# Along the strand and across the helices: a minibinder for a DUF3077 protein

Let's begin with a phenylalanine. It sat on a short strand of our target, a DUF3077 domain-containing protein from Pseudomonas, where both a strand and a helix of a 93-residue minibinder met it. Every structure and every verdict on binding here came from prediction, and none was measured.

Here is the target: MKDKTAGVTGFGYGDGEQPLFRVEPGQDGKSAMEQASAIMACVKRMTLLAAIDGEVNLGWGAHLMSDMAKAVMDDVELGRQRGSTE

And here is the starting binder: SSLDLSGYLRIRLRGPAAVTYAKAFVILFKAFNPDIEAEITGEGLEEDGSVPAGGEFELRKRKKAPGESEEIDLKKALDEVDFEEVREELKNR

Here is the predicted structure of the unmutated complex.
Amino acid sequence: MKDKTAGVTGFGYGDGEQPLFRVEPGQDGKSAMEQASAIMACVKRMTLLAAIDGEVNLGWGAHLMSDMAKAVMDDVELGRQRGSTE
Amino acid sequence: SSLDLSGYLRIRLRGPAAVTYAKAFVILFKAFNPDIEAEITGEGLEEDGSVPAGGEFELRKRKKAPGESEEIDLKKALDEVDFEEVREELKNR
């Protein structure tokens, strides 16, 4: 009944079809969202600095961090939908 | 305990290439959150490239102990990350 991550969302896709990572199932949804928010705070700062300085590796850093944050948010949402519809 | 682990996040690693990506993440995350500890955990990550059955990446939030050094420079963090390796792992998969 508790808000938990579904454990099905992958991320870290390169040219292949297999993701490098998967969100672990059964994690508290509220805590996971707080972590995703913290990660996105880093992304906000990195993208601003990248735009100001033109440093491409800040852009790459923001990409890998947002990739994870997005997957976590999606996995939490999926867990909530599954608990709600079942 | 004096540590606040309530904010941690667990991510399953699916192969040896994931370690490079996870290391980059931890280095960058720490650079923007110097008062928070983040780490990779997981047993059985092998140097020969084998995929660990139970490997995982864990991001934990806790305040650093009093007296710990926390002067993490963004410039140093960017230099420490092997962005070429990260890009190659993503492109070659």

The binder's first strand paired with the target's strand, its first helix lay across a largely hydrophobic helical face, and its other helices reached toward target Leu58 and Trp60. We'll compare each mutant with its parent, meaning the best design up to that point.

## The binder's tail and first strand

The first mutant was L90S+K91R. Binder Leu90 only grazed the target's Gly12 to Asp15 loop and Leu20, while Lys91 brushed Asp15. The pair was expected to bind about as well as the parent, which stayed. Ser90 skimmed the loop and Arg91 found no lasting partner, suggesting that this edge contributed little.

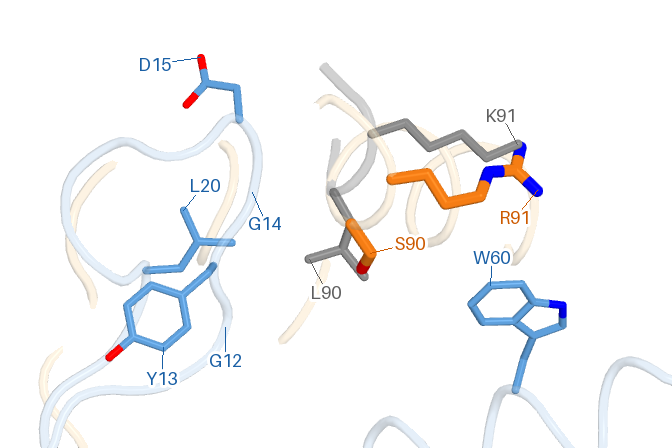
L90S+K91R near target Tyr13, Asp15 and Leu20, with old side chains in gray, new ones in orange and target residues in blue. Each close-up shows one of several predicted models, with close polar atoms joined by dashes; the text follows the consensus of the predictions, so the two can differ.

What about K91R alone, replacing only the lysine near target Asp15? Predicted binding was again essentially unchanged. The arginine kept the positive charge but made no steady contact, so the target probably had little to distinguish.

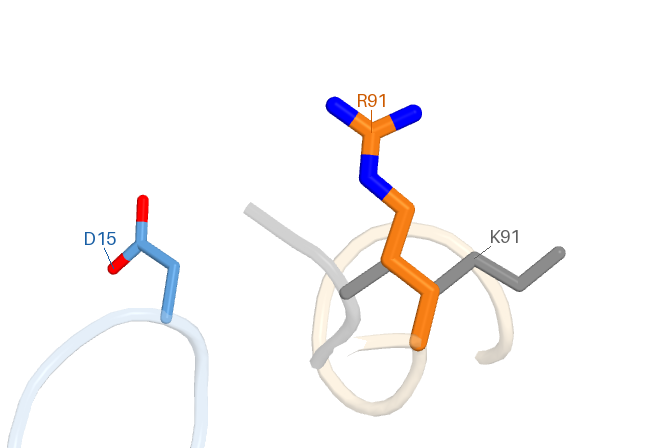
K91R beside target Asp15.

L9Q took us to the binder's first strand, where Leu9 rested against target Gln35 and Val72. This mutant was expected to be a weaker binder and was dropped. No reliable bound arrangement emerged, so I can't describe new contacts. Plausibly, a polar amide was a poor substitute for leucine against the valine.

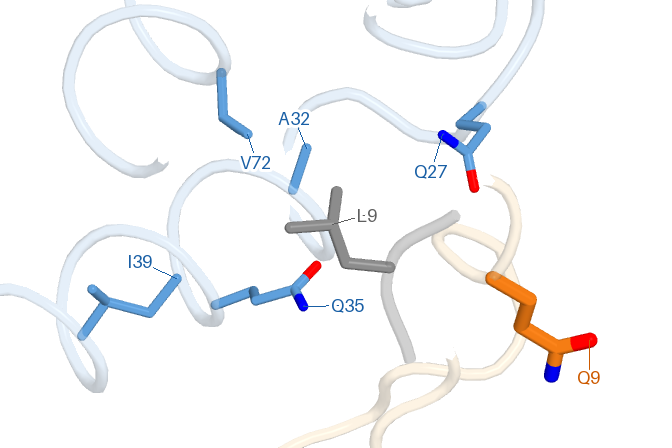
L9Q among target Gln35, Ile39 and Val72.

Next door came R10K. Binder Arg10 lay against target Glu24 and Gln27 and hydrogen-bonded to both through its backbone. Lysine made no real difference to expected binding. It gave up the packing against Gln27 but kept the backbone bonds, which may have mattered more than the side chain's tip.

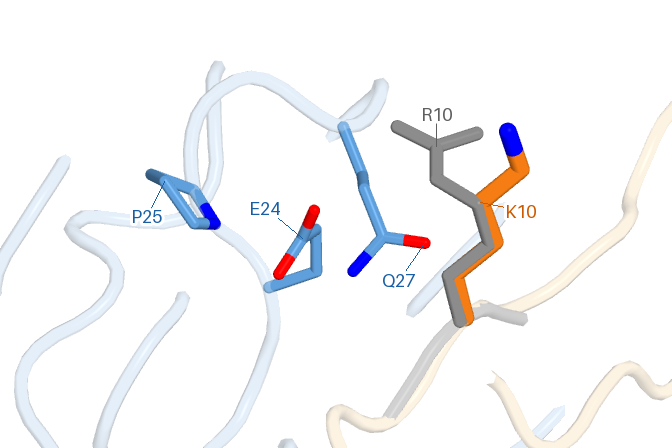
R10K with target Glu24, Pro25 and Gln27.

## The helical face

On the binder's first helix, F29W enlarged a ring that touched target Ala38, Ile39, Cys42 and Met65. The prediction was for neither a stronger nor a weaker binder, so the starting design remained the parent. Tryptophan met the same residues, and its extra bulk apparently bought nothing.

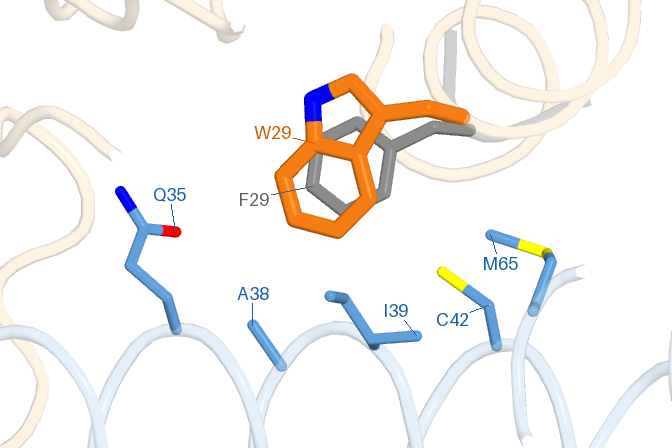
F29W facing target Ala38, Ile39, Cys42 and Met65.

Now consider Y21I. The binder's Tyr21 contacted target Phe11, Phe21 and Leu64, and hydrogen-bonded to Asp67 and the Leu64 backbone. The mutant was expected to be a stronger binder, and it became the parent. Ile21 kept only the contacts with Phe21 and Leu64, while binder Leu59 reached target Gln35 and binder Leu90 reached target Trp60. The local losses don't explain a gain, though a smaller side chain may have let the binder settle differently.

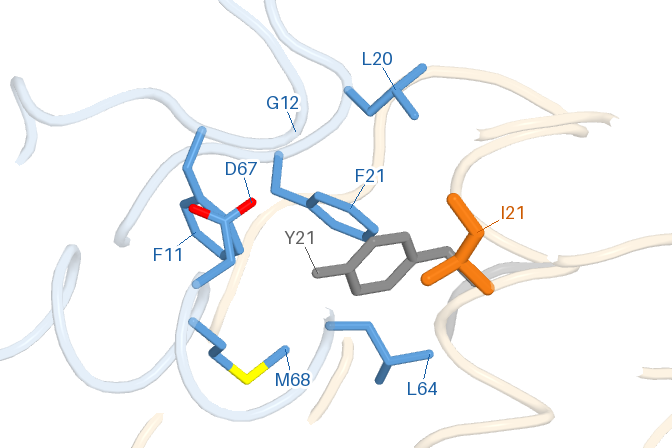
Y21I amid target Phe11, Phe21, Leu64 and Asp67.

F25Y+F29L changed the next turns of that helix. Binder Phe25 touched target Ile39, Leu64, Met65 and Met68, and Phe29 touched Ala38, Ile39 and Met65. Together the mutations gave a stronger predicted binder, and both were carried forward. Tyr25 traded Ile39 for target Phe11 and Phe21 and hydrogen-bonded to the Leu64 backbone, while Leu29 kept just Met65. The new tyrosine seemed to inherit much of the old Tyr21's job, although we can't divide the credit between the mutations.

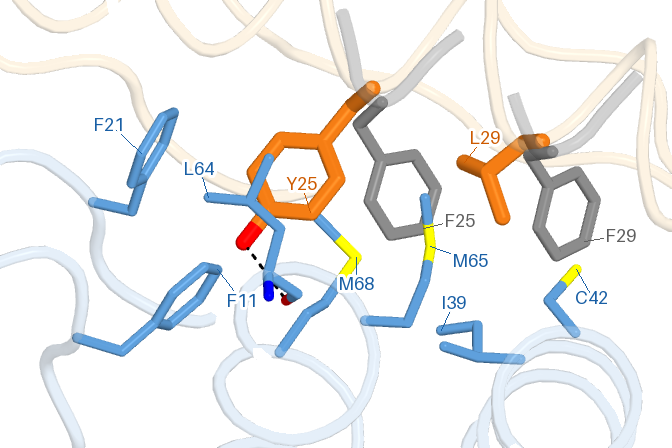
F25Y+F29L against target Phe11, Phe21, Leu64, Met65 and Met68.

## Around the rim of the hydrophobic patch

L90W replaced a binder leucine that now leaned on target Gly12. Expected binding stayed level with the parent's. Tryptophan spread over target Gly14, Trp60, His63 and Leu64, but binder Val86 lost its own contact with Leu64. Perhaps gains and losses cancelled; a broader footprint alone wasn't enough.

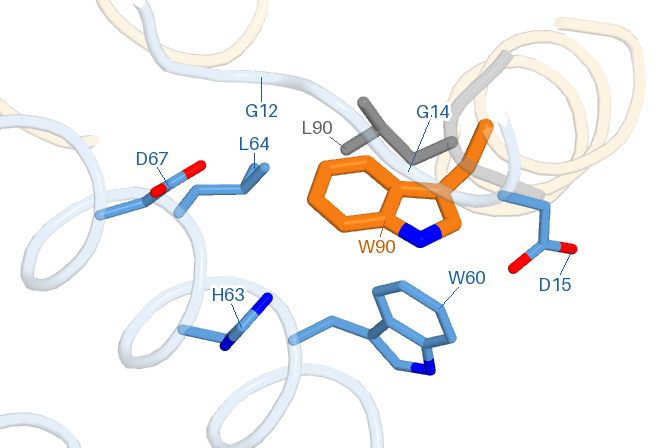
L90W near target Gly14, Trp60, His63 and Leu64.

In R14L+N33F, the binder's original Arg14 paired its backbone with target Leu20 and sat near the like charge of Arg22. Binder Asn33 hydrogen-bonded to the target's Ala38 backbone and touched Cys42. The result was a predicted tie, and the parent stayed. Leu14 kept the pairing and lay along target Pro19 through Arg22, while Phe33 contacted Ala38 and Cys42 without the hydrogen bond. Added packing may have offset that loss.

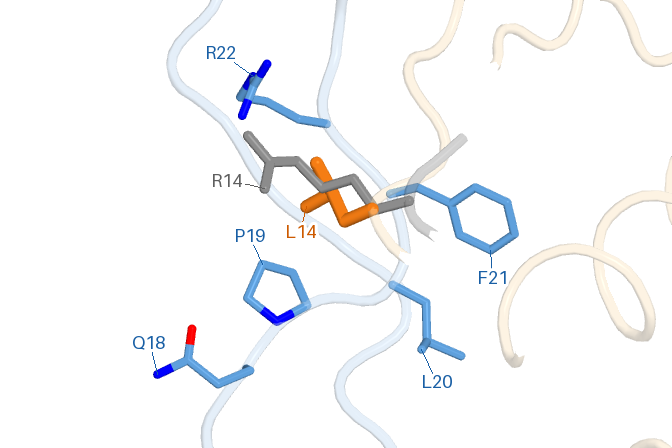
R14L alongside target Pro19, Leu20, Phe21 and Arg22.

Then came L13G+E89I. Binder Leu13 pressed on target Phe21, and Glu89 only brushed Tyr13, Gly14 and Leu20. A stronger binder was expected, and this became the new parent. Neither Gly13 nor Ile89 did more than graze the target, but binder Ala22 gained target Phe21, and binder Ile11 and Leu29 gained target Met68. That suggests repacking nearby, though neither mutation was tested alone.

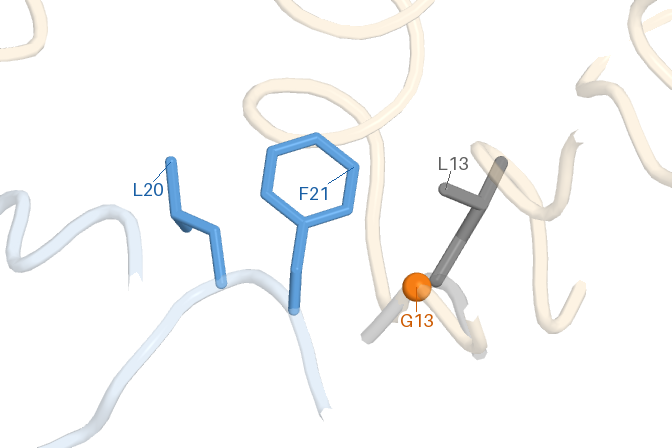
L13G beside target Leu20 and Phe21.

A24G+F57D altered binder Ala24, in faint contact with target Leu64, and Phe57, which lay against target Phe21 and Met68. This one was expected to be a far weaker binder. Neither replacement held a steady contact, and backbone hydrogen bonds to target Ser31 and Glu34 disappeared. Putting a charge beside hydrophobic residues was probably costly, and glycine could also have loosened the helix.

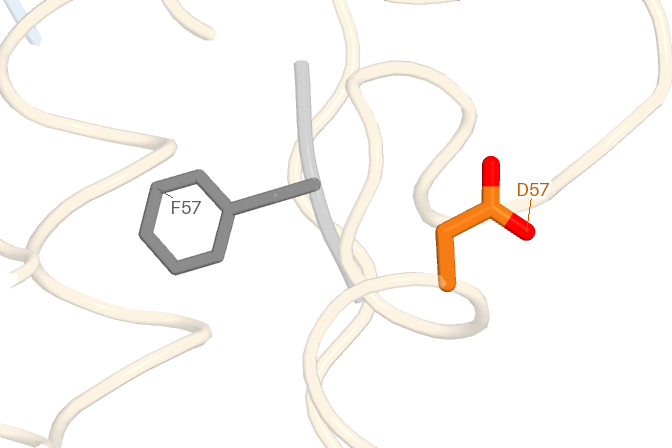
F57D, with the old binder laid onto the new pose and no target residue near enough to draw.

On the same parent, A22V+N33E changed the binder alanine touching target Phe21 and the asparagine bonded to the target's Ala38 backbone. Predicted binding fell sharply. Val22 still touched Phe21, whereas Glu33 merely skirted Ala38, Ala41 and Cys42. Remember that Phe33 had also lacked the hydrogen bond, so its loss seems an incomplete explanation. Crowding by valine or the new negative charge may have contributed.

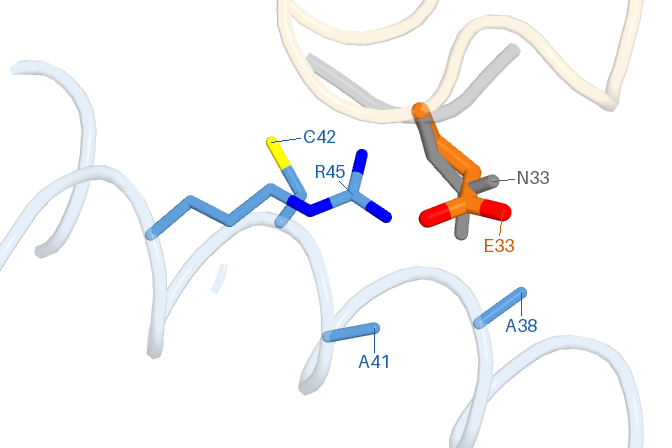
N33E near target Ala38, Ala41, Cys42 and Arg45.

K61I, on the binder's third strand, replaced a lysine that hardly reached target Gln35. The mutant was expected to be a stronger binder and took over as parent. Ile61 settled against target Met68, and binder Leu29 picked up target Ile39. A branched hydrocarbon likely suited that methionine better than a charged amine did. The bonds to target Ser31 and Glu34 vanished here too, so they appeared dispensable.

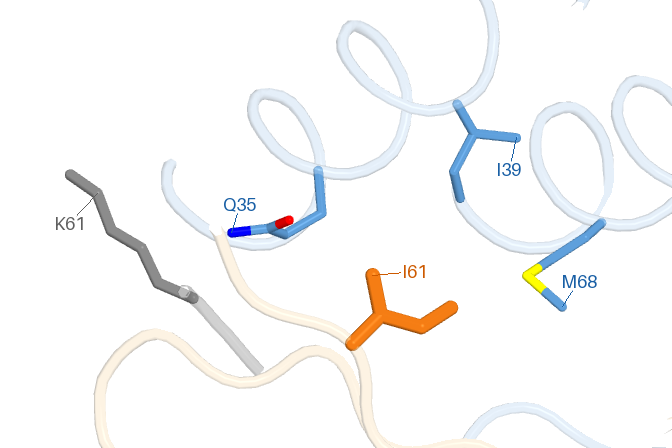
K61I with target Gln35, Ile39 and Met68, the old binder laid onto the new pose.

## The paired strands and the flanks

R12H changed a binder arginine that paired its backbone with target Arg22 and formed a salt bridge with Glu24. Binding was expected to be much the same. His12 kept the pairing and touched both residues without the salt bridge, which therefore seemed to add little.

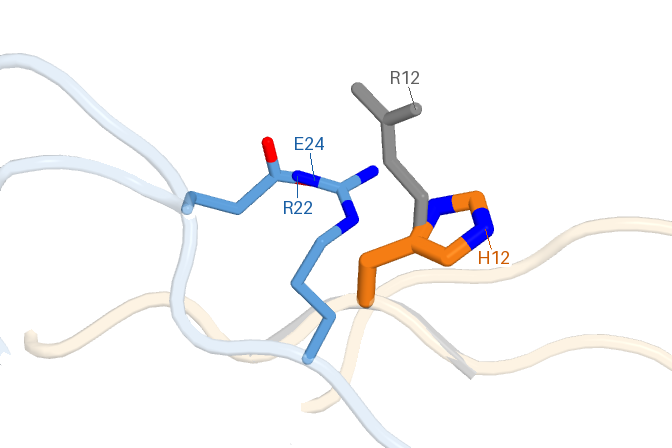
R12H opposite target Arg22 and Glu24.

At the end of the binder's first helix, F32W enlarged a ring nestled among target Cys42, Arg45, Met46 and Leu58. Here the expectation was a weaker binder, and phenylalanine stayed. Trp32 retained those neighbours, adding Leu49 and a backbone hydrogen bond to Arg45, while binder Leu74 lost touch with Arg45. The contacts don't readily explain the decline; perhaps the larger ring fitted with some strain.

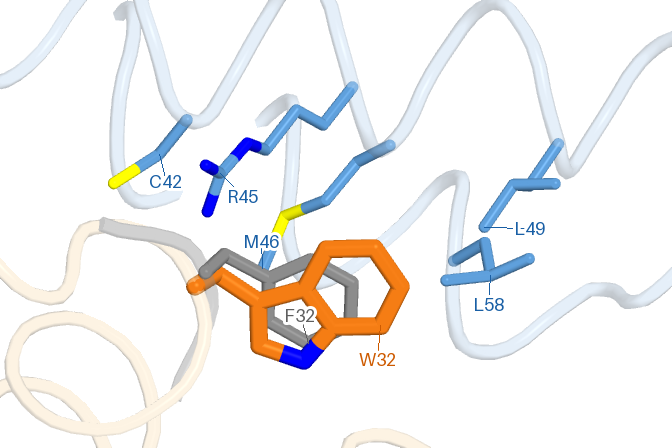
F32W among target Cys42, Arg45, Met46, Leu49 and Leu58.

R12E reversed the charge of binder Arg12, the salt-bridge partner of target Glu24. It was predicted to bind on a par with the parent. Glu12 bridged to target Arg22 instead, and binder Arg10 took up the bridge to Glu24. With opposite charges side by side, this target strand could apparently accommodate either sign while the backbone pairing held.

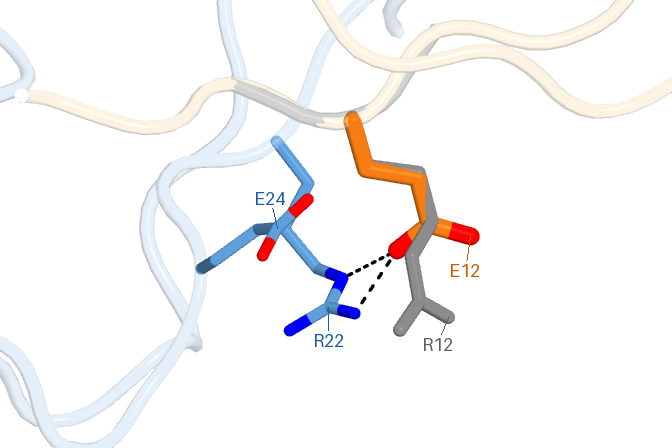
R12E across from target Arg22 and Glu24.

R14L+A24L changed binder Arg14, backbone-paired with target Leu20, and Ala24, which just brushed target Leu64. The combination was expected to be a weaker binder. Leu14 preserved the pairing, and Leu24 now made full contact with Leu64. Since R14L had appeared in a neutral mutant, crowding at position 24 is a reasonable suspicion, but that mutant had a different parent and partner mutation.

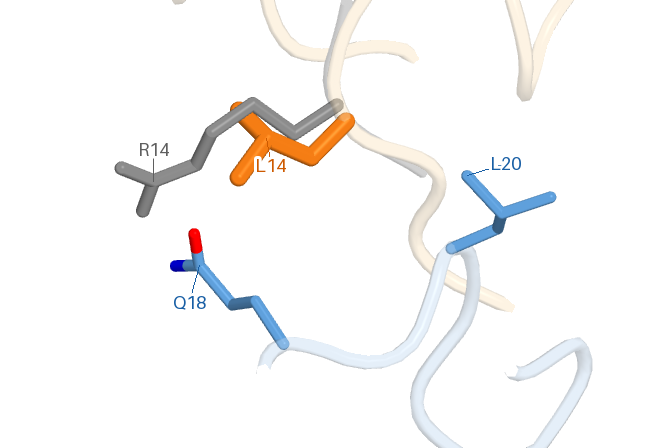
R14L near target Gln18 and Leu20.

R93K swapped the binder's terminal arginine, which rested on target Tyr13. Expected binding hardly moved, and the parent was retained. Lys93 had no persistent contact, suggesting that the tip of the tail mattered little.

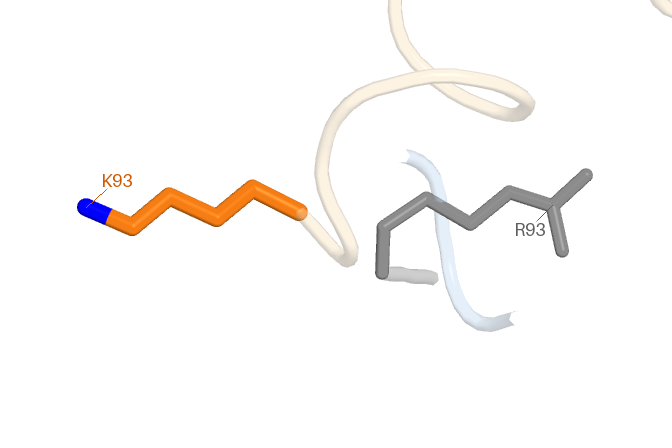
R93K, with the old binder laid onto the new pose and no target residue within drawing range.

## The whole interface

The best design carried L13G+Y21I+F25Y+F29L+K61I+E89I and was expected to be a far stronger binder than the start.

Here is its sequence: SSLDLSGYLRIRGRGPAAVTIAKAYVILLKAFNPDIEAEITGEGLEEDGSVPAGGEFELRIRKKAPGESEEIDLKKALDEVDFEEVREILKNR

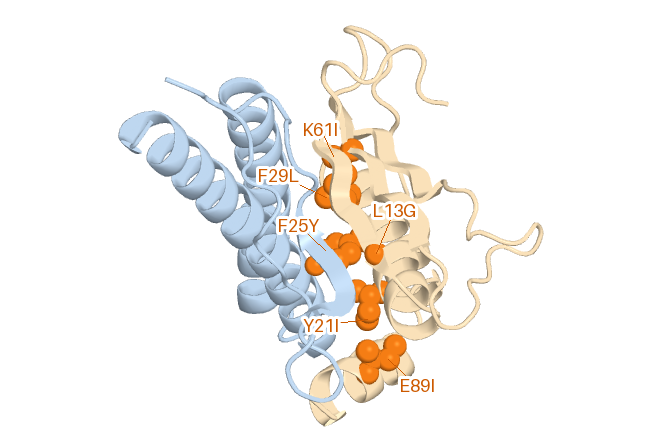
The final complex, with the target in pale blue, the binder in pale orange and side chains that differ from the start as orange spheres.

So what did this target want? The predictions favored a binder strand paired through its backbone, at positions 10, 12 and 14, with target Glu24, Arg22 and Leu20. The side chains at 10 and 12 had some latitude, while position 9 preferred leucine to glutamine against target Val72.

They also favored hydrophobic cover for target Phe21, Met65 and Met68. On the binder, that meant isoleucine at 21 and 61, phenylalanine at 57, and a hydrogen-bonding tyrosine at 25 together with leucine at 29. Farther along, binder Phe32 suited the patch around target Cys42 and Met46. Gly13 and Ile89 were supported only as a pair.

The changes to avoid in the binder were glutamine at 9, tryptophan at 32, and the combinations A24G+F57D, A22V+N33E and R14L+A24L. Those pairs advise caution with acidic residues along the hydrophobic face and with replacing the alanines at 22 and 24. Overall, the predictions seemed to favor a side chain that fitted its place over one that simply touched more of the target.